The starting design was a 76-residue, four-helix minibinder set against a limonene-1,2-epoxide hydrolase domain-containing protein from Actinomycetes.

Target sequence: MIIHPGAEPQNDAERAVVGFLDDWGPGGWPHMRDCYDRWMTDDVSWENTGSPATKGKHAAMDFLTTLHDTLDMEYCTAELLNIASRGNTVLTERIDRVHTADGSVAIEIPIMGTFVVEDGKIARYADYNADSPIRERFPRHHH

Starting design: MSEDLKEFFSDTEFAEKLLALYKEAMEEKKKAKPNSPKRKFLREIFFKILKAPTEEEGAKEAYEELNKAFKEAKKL

The two are predicted to dock like this:
């Protein structure tokens, strides 16, 4: 995980979020899948712009498996540009990278993300991102 | 698909069309070699399918764009 100057976690809620993001990889798909089991509450809400939200840990892990199957996602890495919090609500500015099995980056996504932390675990995970960079590359550019 | 027919169908219809497109794209992905241009192009199609709007106007526009892109992907 890359943490920019001034984005170091300053409290327990921020440390839980950074711990979750850091645990995504590079350990491979079983490690990435099990990261959601380790860090999420049983009743977690996982929200992504444009997709239906999941409710509950098992639904979140099933959606993560869909990303693995469709995007060739073996793991993700996060680059944390900014972090701030009020109580147990944590706001992040990130660049997330989807890695394939050989470690190469398939997709790079600028994200604004909101988390709610309960007892050191993620109870809400809401990512907001724009379509523009993806739409511009697809299908006009052969990479 | 003609614009006239699309205007008379519900959100459920285009959601079903997006699901059918998803299933067909998975079959094409299974045929594509892991690091091929076709497989990379199909990943981008999947990323947009997973983010497609569910309301009538948005789902129709998403389906039209992604079906066109998928036909190009099949040529790779």

All structures and binding outcomes here were estimated by computation, and none has been measured.

The binder's third helix lay across the site. Its F47 rested on the target's hydrophobic L71, I107 and I109, while its F41 and K48 reached target F138. From the second helix, Y22, M26 and K29 gathered around target T70, and the binder's K29, R39 and R43 formed salt bridges with target D72. Each step below made replacements in the template, meaning the best design up to that point.

As a variant of the starting template, N35D was predicted to be about as effective a binder, and it was not kept. This loop asparagine had only grazed target D102. Aspartate put a like charge beside it, apparently tolerable at so marginal a contact.

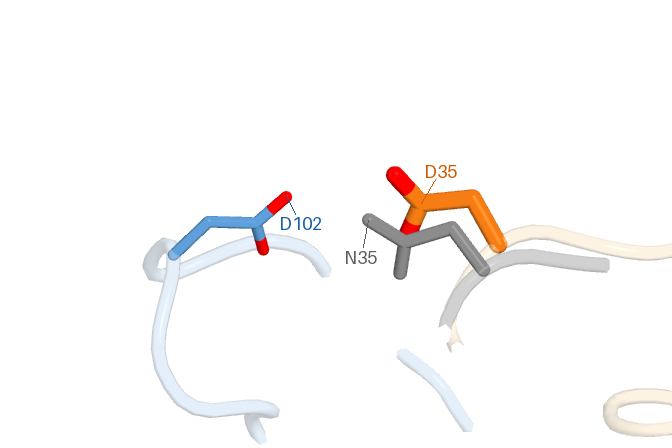
Binder N35D beside target D102, with the old side chain in gray, the new one in orange and target residues in blue. These views use one predicted model apiece and draw its polar contacts as dashes; the description keeps to bonds found in a majority of the models.

With K29V+L50M+A52E in place, predicted binding was weaker than for the template. Binder K29 had paired with target D72, the backbone of binder L50 had hydrogen-bonded to target S51, and loop residue A52 had brushed target G50. The variant could not be placed reliably. Losing the lysine's charge was one plausible cause among three simultaneous changes.

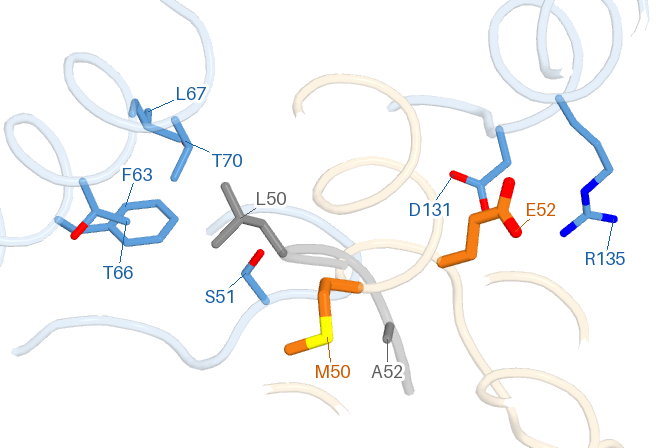
Binder L50M+A52E, laid onto the template's pose, near target S51, T66, T70 and D131.

Following K29H, the binder was expected to bind far more weakly. From the second helix, lysine had lain against target T70, hydrogen-bonded to the backbone of target D69 and bridged to target D72. Histidine gave no dependable pose. Being shorter and mostly uncharged, it probably could not do those jobs together.

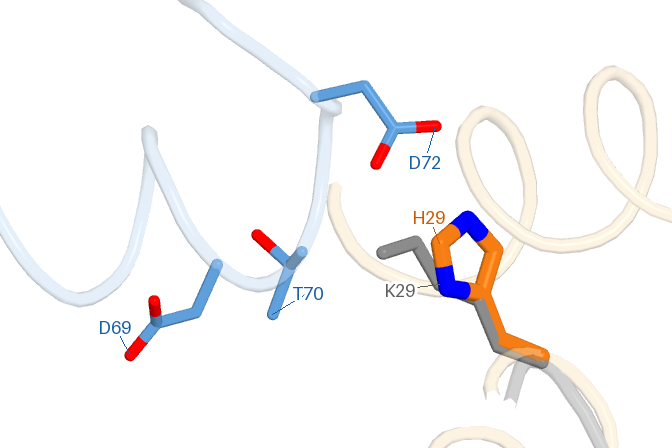
Binder K29H, laid onto the template's pose, with target D69, T70 and D72.

After F41R, the modelled binder held on about as tightly as the template, which stayed unchanged. The third-helix phenylalanine had leaned on target F138, whereas arginine found no lasting partner and the pose shifted. That aromatic contact seemed dispensable.

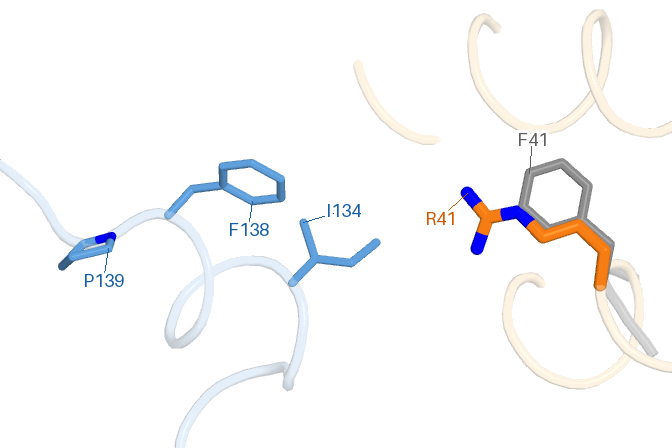
Binder F41R with target I134, F138 and P139.

The binder bearing K29L was predicted to engage the target far less tightly than the template, and its placement was uncertain. Leucine offers hydrocarbon bulk, but it cannot reproduce lysine's salt bridge to target D72 or its hydrogen bond to target D69. Together with histidine, this suggested that position 29 needed a long side chain with a positive tip.

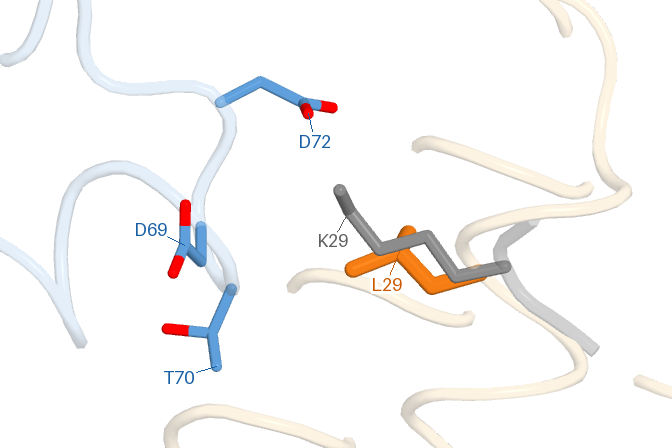
Binder K29L, laid onto the template's pose, with target D69, T70 and D72.

The F8K variant bound far better in the predictions and became the template. Phenylalanine, on the first helix, had made no consistent contact. Lysine hydrogen-bonded to the backbone of target G50 and lay against target P52, while binder S2 gained contacts with target D62 and T66, and binder L5 with target P52. An exposed loop backbone suits lysine's amino group, and this bond may have helped anchor the whole helix.

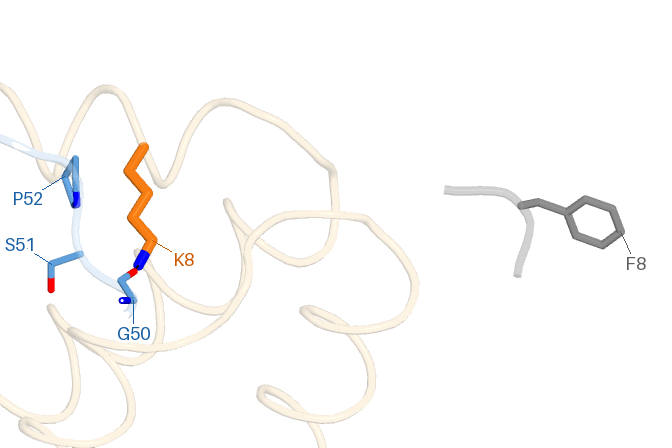
Binder F8K with target G50, S51 and P52, the old binder laid onto the new pose.

As a variant of this template, D4L+K8F+L50T was a far weaker predicted binder, with no reliable pose. Binder D4 had touched target P52, and binder L50 had made a backbone bond to target S51. Undoing K8, and with it the bond to target G50, was the obvious suspect, although this step did not isolate it.

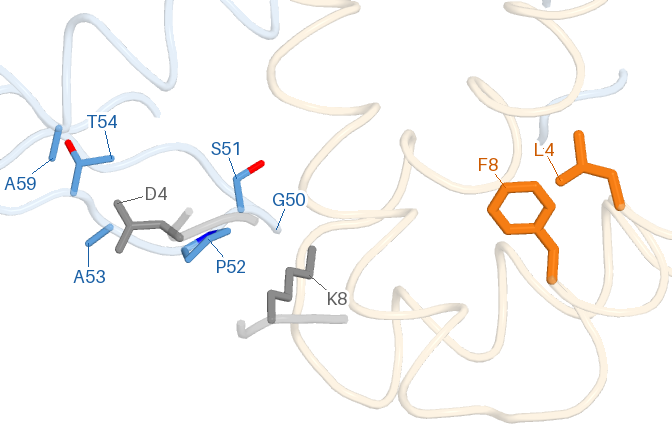
Binder D4L+K8F, laid onto the template's pose, with target G50 through T54 and A59.

With M26S in place, computed binding was far weaker than for the template. The second-helix methionine had only skimmed target D69 and T70, and serine made no steady contact, which hardly explained so large a loss. Contacts also changed along the first helix, where L5 left target F63 and T66, so methionine's bulk may have helped position the binder's helices.

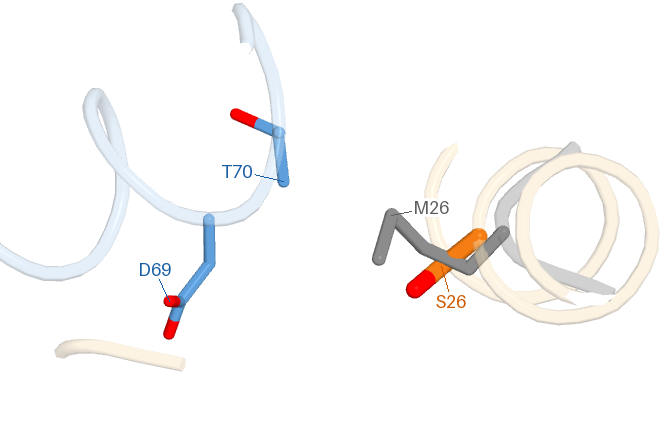
Binder M26S with target D69 and T70.

Following D4I, the binder was predicted to bind about as strongly as before, so the template kept D4. Both side chains rested on target P52 from the first helix, suggesting that this contact did not require a charge. Elsewhere, binder M26 gained target T70 and binder L5 lost target P52.

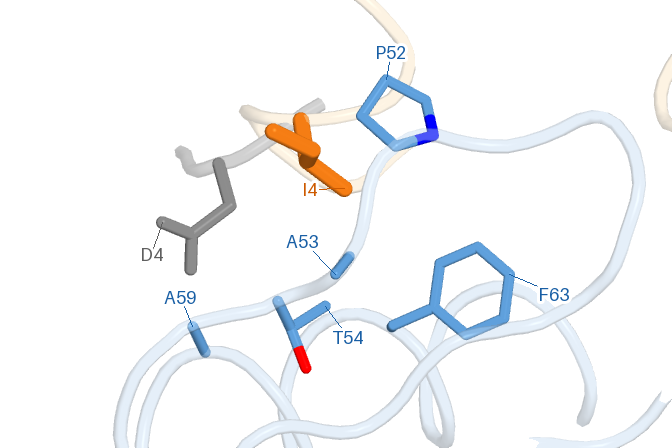
Binder D4I with target P52, A53, T54, A59 and F63.

After R43F, the binder was expected to hold on about as tightly as the template, and the replacement was set aside. Phenylalanine gave up the third-helix arginine's salt bridge to target D72 but still lay against target L71, D72 and A106. Covering that surface seemed to matter more than charge, though new hydrogen bonds from binder Y22 and K29 to target T70 may have compensated.

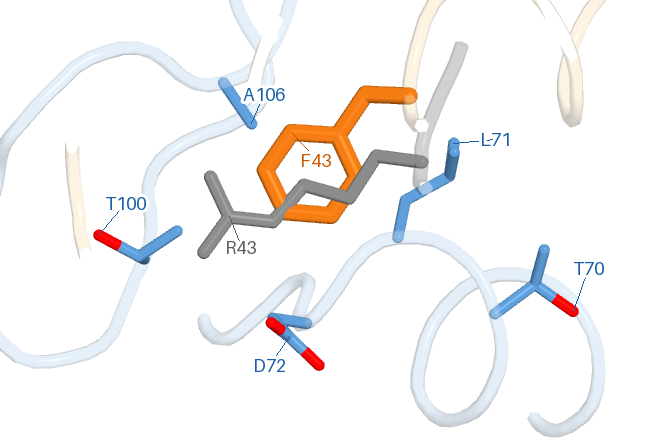
Binder R43F with target L71, D72 and A106.

The binder bearing L50V engaged the target less tightly than the template, according to the predictions. Its third-helix backbone bond to target S51 survived, so the contacts did not explain the drop. Valine is shorter than leucine and less comfortable in a helix, and either property could have mattered.

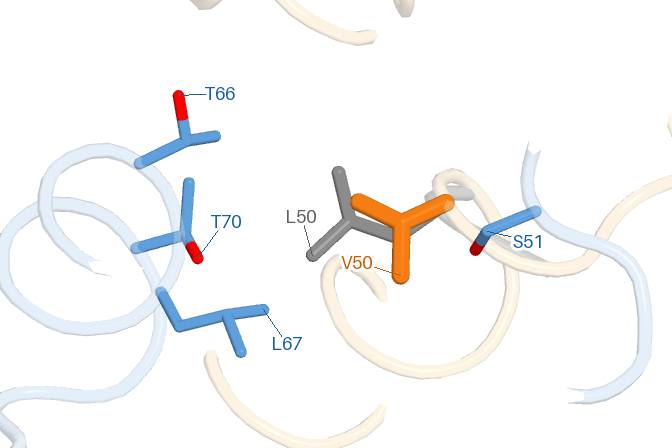
Binder L50V with target S51, T66, L67 and T70.

The K51H variant was predicted to bind about equally well and was not adopted. At the end of the third helix, histidine preserved lysine's hydrogen bond to target N129 and added contact with target T49. A full positive charge appeared unnecessary here.

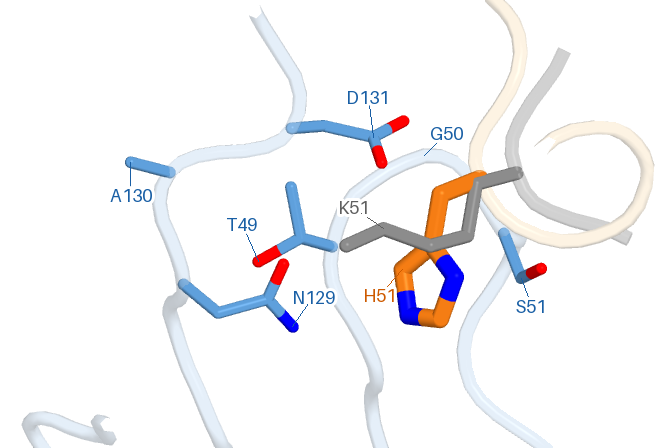
Binder K51H with target T49, N129 and D131.

As a variant of the template, K51S was about as effective a binder by computation, again leaving the template unchanged. The short serine lost the bond to target N129 and only brushed target T49 and G50, so even that hydrogen bond seemed optional.

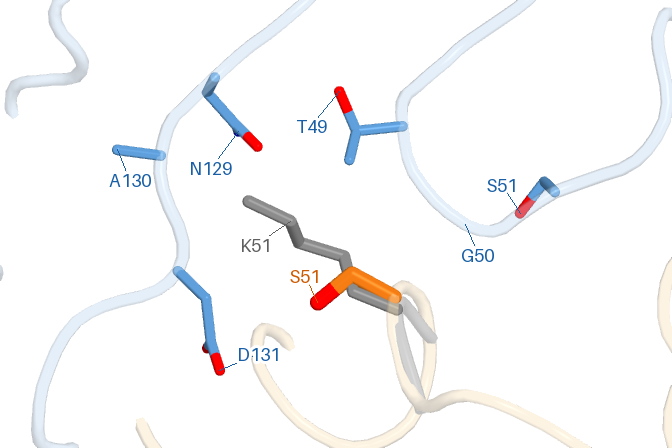
Binder K51S with target T49, G50 and N129.

With F46L in place, predicted binding was far stronger, and this replacement joined F8K in the template. The third-helix phenylalanine had pressed on target T70, which leucine scarcely reached. Binder Y22 now hydrogen-bonded to that threonine instead of simply resting on it, binder M26 met target D69, and binder N35 bonded to target S104, although binder L50 lost its bond to target S51. The smaller side chain may have let its neighbors settle more favorably.

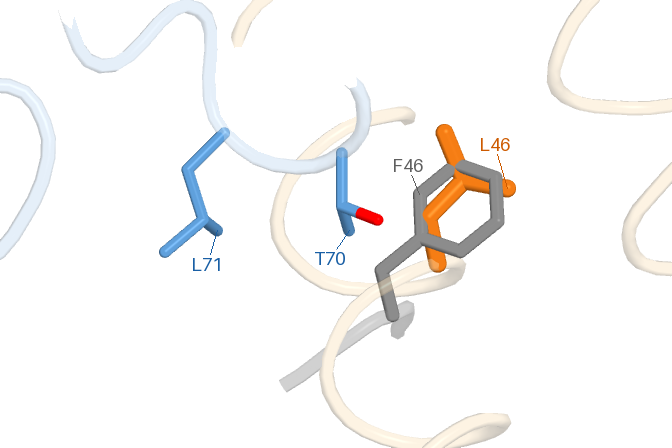
Binder F46L with target T70 and L71.

Following M1H+L50H+E57T, the modelled binder bound far more weakly. Its terminal M1 and fourth-helix E57 had barely reached the target, and their replacements added little. Binder L50 had touched target T66 and T70, of which histidine kept only T66, while binder S2 and E3 lost their hold on target D62. A polar ring may have suited position 50 poorly, but the blame could not be assigned to it alone.

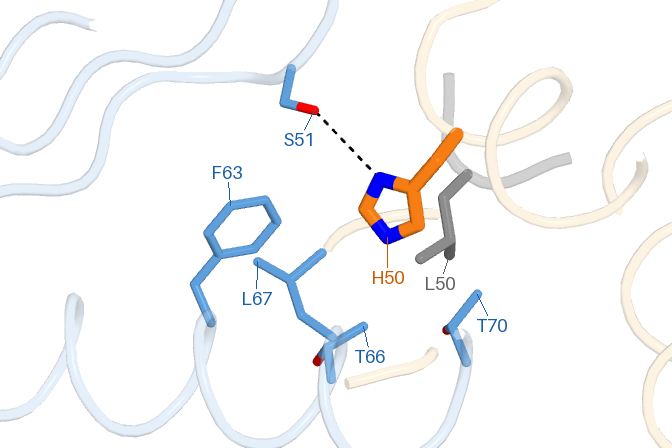
Binder L50H with target S51, F63, T66, L67 and T70.

After K8H+N35L+E61L, the binder was predicted to hold on far more loosely than the template, and no trustworthy pose emerged. Binder K8 had hydrogen-bonded to target G50, and binder N35 to target D102 and S104, while fourth-helix E61 had grazed target R140. Histidine lacks lysine's reach and leucine's side chain cannot hydrogen-bond, so either lost anchor could have contributed.

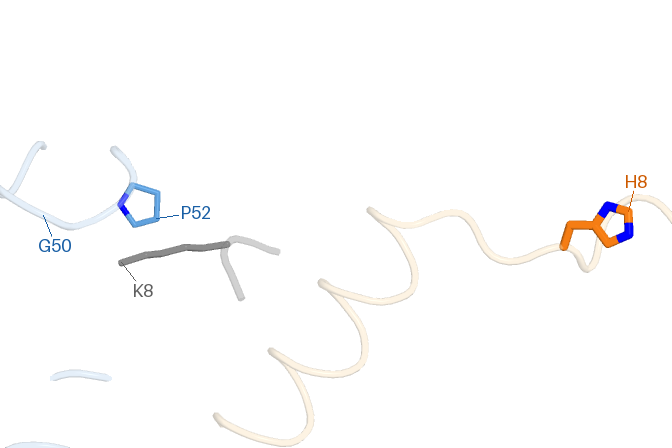
Binder K8H, laid onto the template's pose, with target G50 and P52.

The binder bearing R43Y was computed to engage the target about as tightly as the template, which stayed as it was. Tyrosine covered target L71, D72 and A106 as arginine had, exchanging the salt bridge for a hydrogen bond. The pose shifted, gaining second-helix contacts with target T70 while binder S2 and E3 let go of target D62.

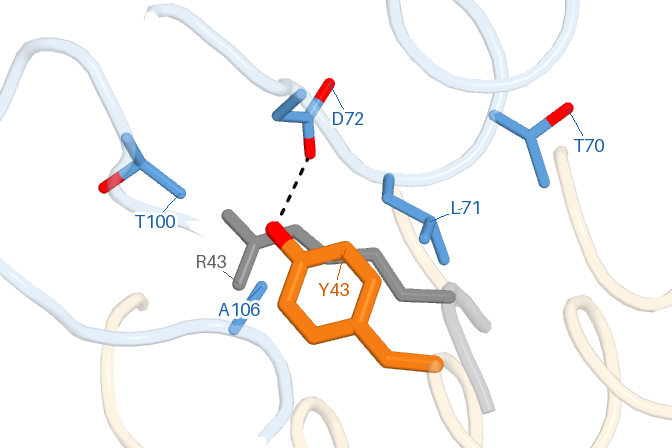
Binder R43Y with target T70, L71, D72 and A106.

The E3N+K29R+L46Q variant was expected to bind worse than the template. First-helix N3 kept the backbone bond to target D62, binder R29 kept the salt bridge to target D72 and added contacts with target T70, and binder Q46 grazed T70 as leucine had. Apart from binder M26 leaving target D69, the contacts offered little explanation. A polar glutamine at a formerly hydrophobic position was one possible cost.

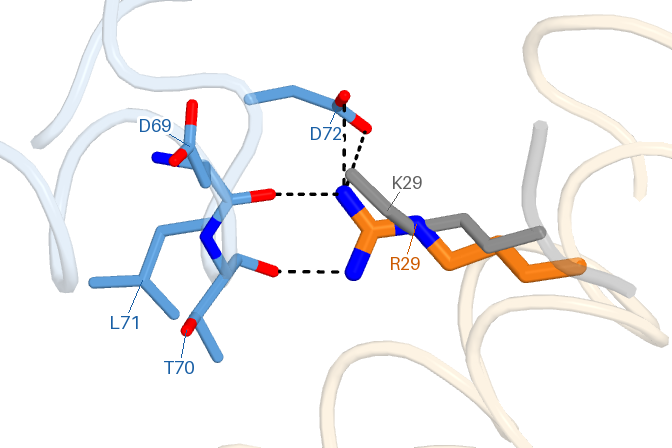
Binder K29R with target D69, T70, L71 and D72.

As a variant of the template, D4F+R43Y+K51Q was a stronger predicted binder, and all three replacements were kept. Binder D4 had by now only skimmed the target, whereas F4 lay against target S51 and F63 and made a backbone bond to target D62. Binder Y43 again hydrogen-bonded to target D72, and binder Q51 kept the bond to target N129 while touching target T49. R43Y alone had been neutral, so the new aromatic contact was an appealing explanation, but K51Q or the combination could also have been responsible.

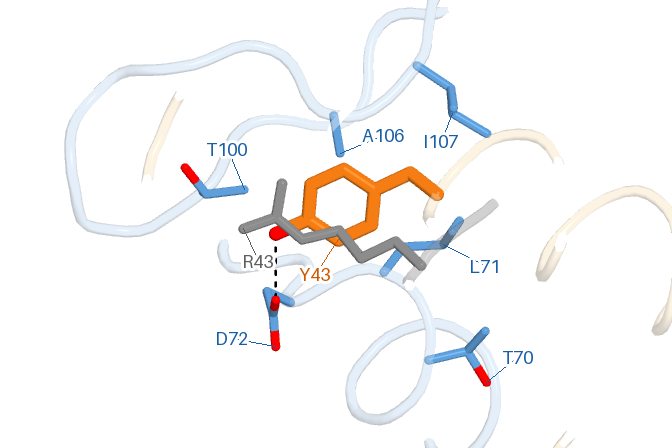
Binder R43Y with target L71, D72, A106 and I107.

That variant, D4F+F8K+R43Y+F46L+K51Q relative to the start, was the best overall. It had a confidently modelled interface and far stronger predicted binding than the starting design.

Final design: MSEFLKEKFSDTEFAEKLLALYKEAMEEKKKAKPNSPKRKFLYEILFKILQAPTEEEGAKEAYEELNKAFKEAKKL

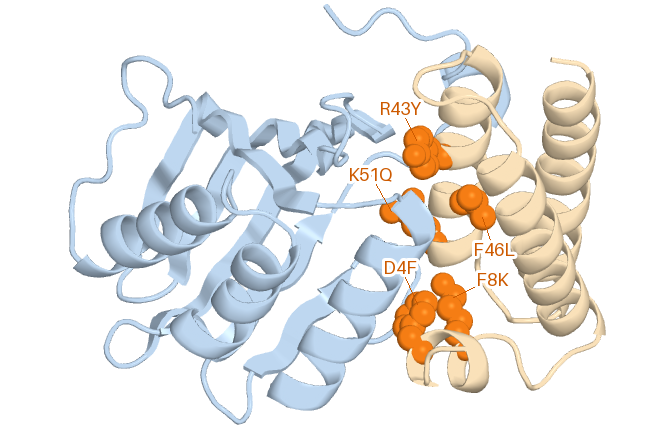
The whole final complex, with the target in pale blue, the binder in pale orange and the side chains that differ from the start as orange spheres.

Against this target, the predictions favored a hydrophobic third helix flanked by two lysines: binder K8, reaching the backbone of target G50, and binder K29, reaching target D69 and D72. Around target T70, they preferred leucine to phenylalanine at binder position 46, leucine to valine at 50, and methionine to serine at 26. Binder F47 covered target L71, I107 and I109 in both the starting and final designs, though it was never varied.

Binder positions 35, 41, 43 and 51 were more forgiving, with 43 accepting arginine or an aromatic ring. Phenylalanine at 4, beside target F63, was favored in company with binder Y43 and Q51. What the predictions argued against was giving up the lysine at 8, putting a shorter, uncharged side chain at 29, or trimming the hydrophobic side chains at 26 and 50.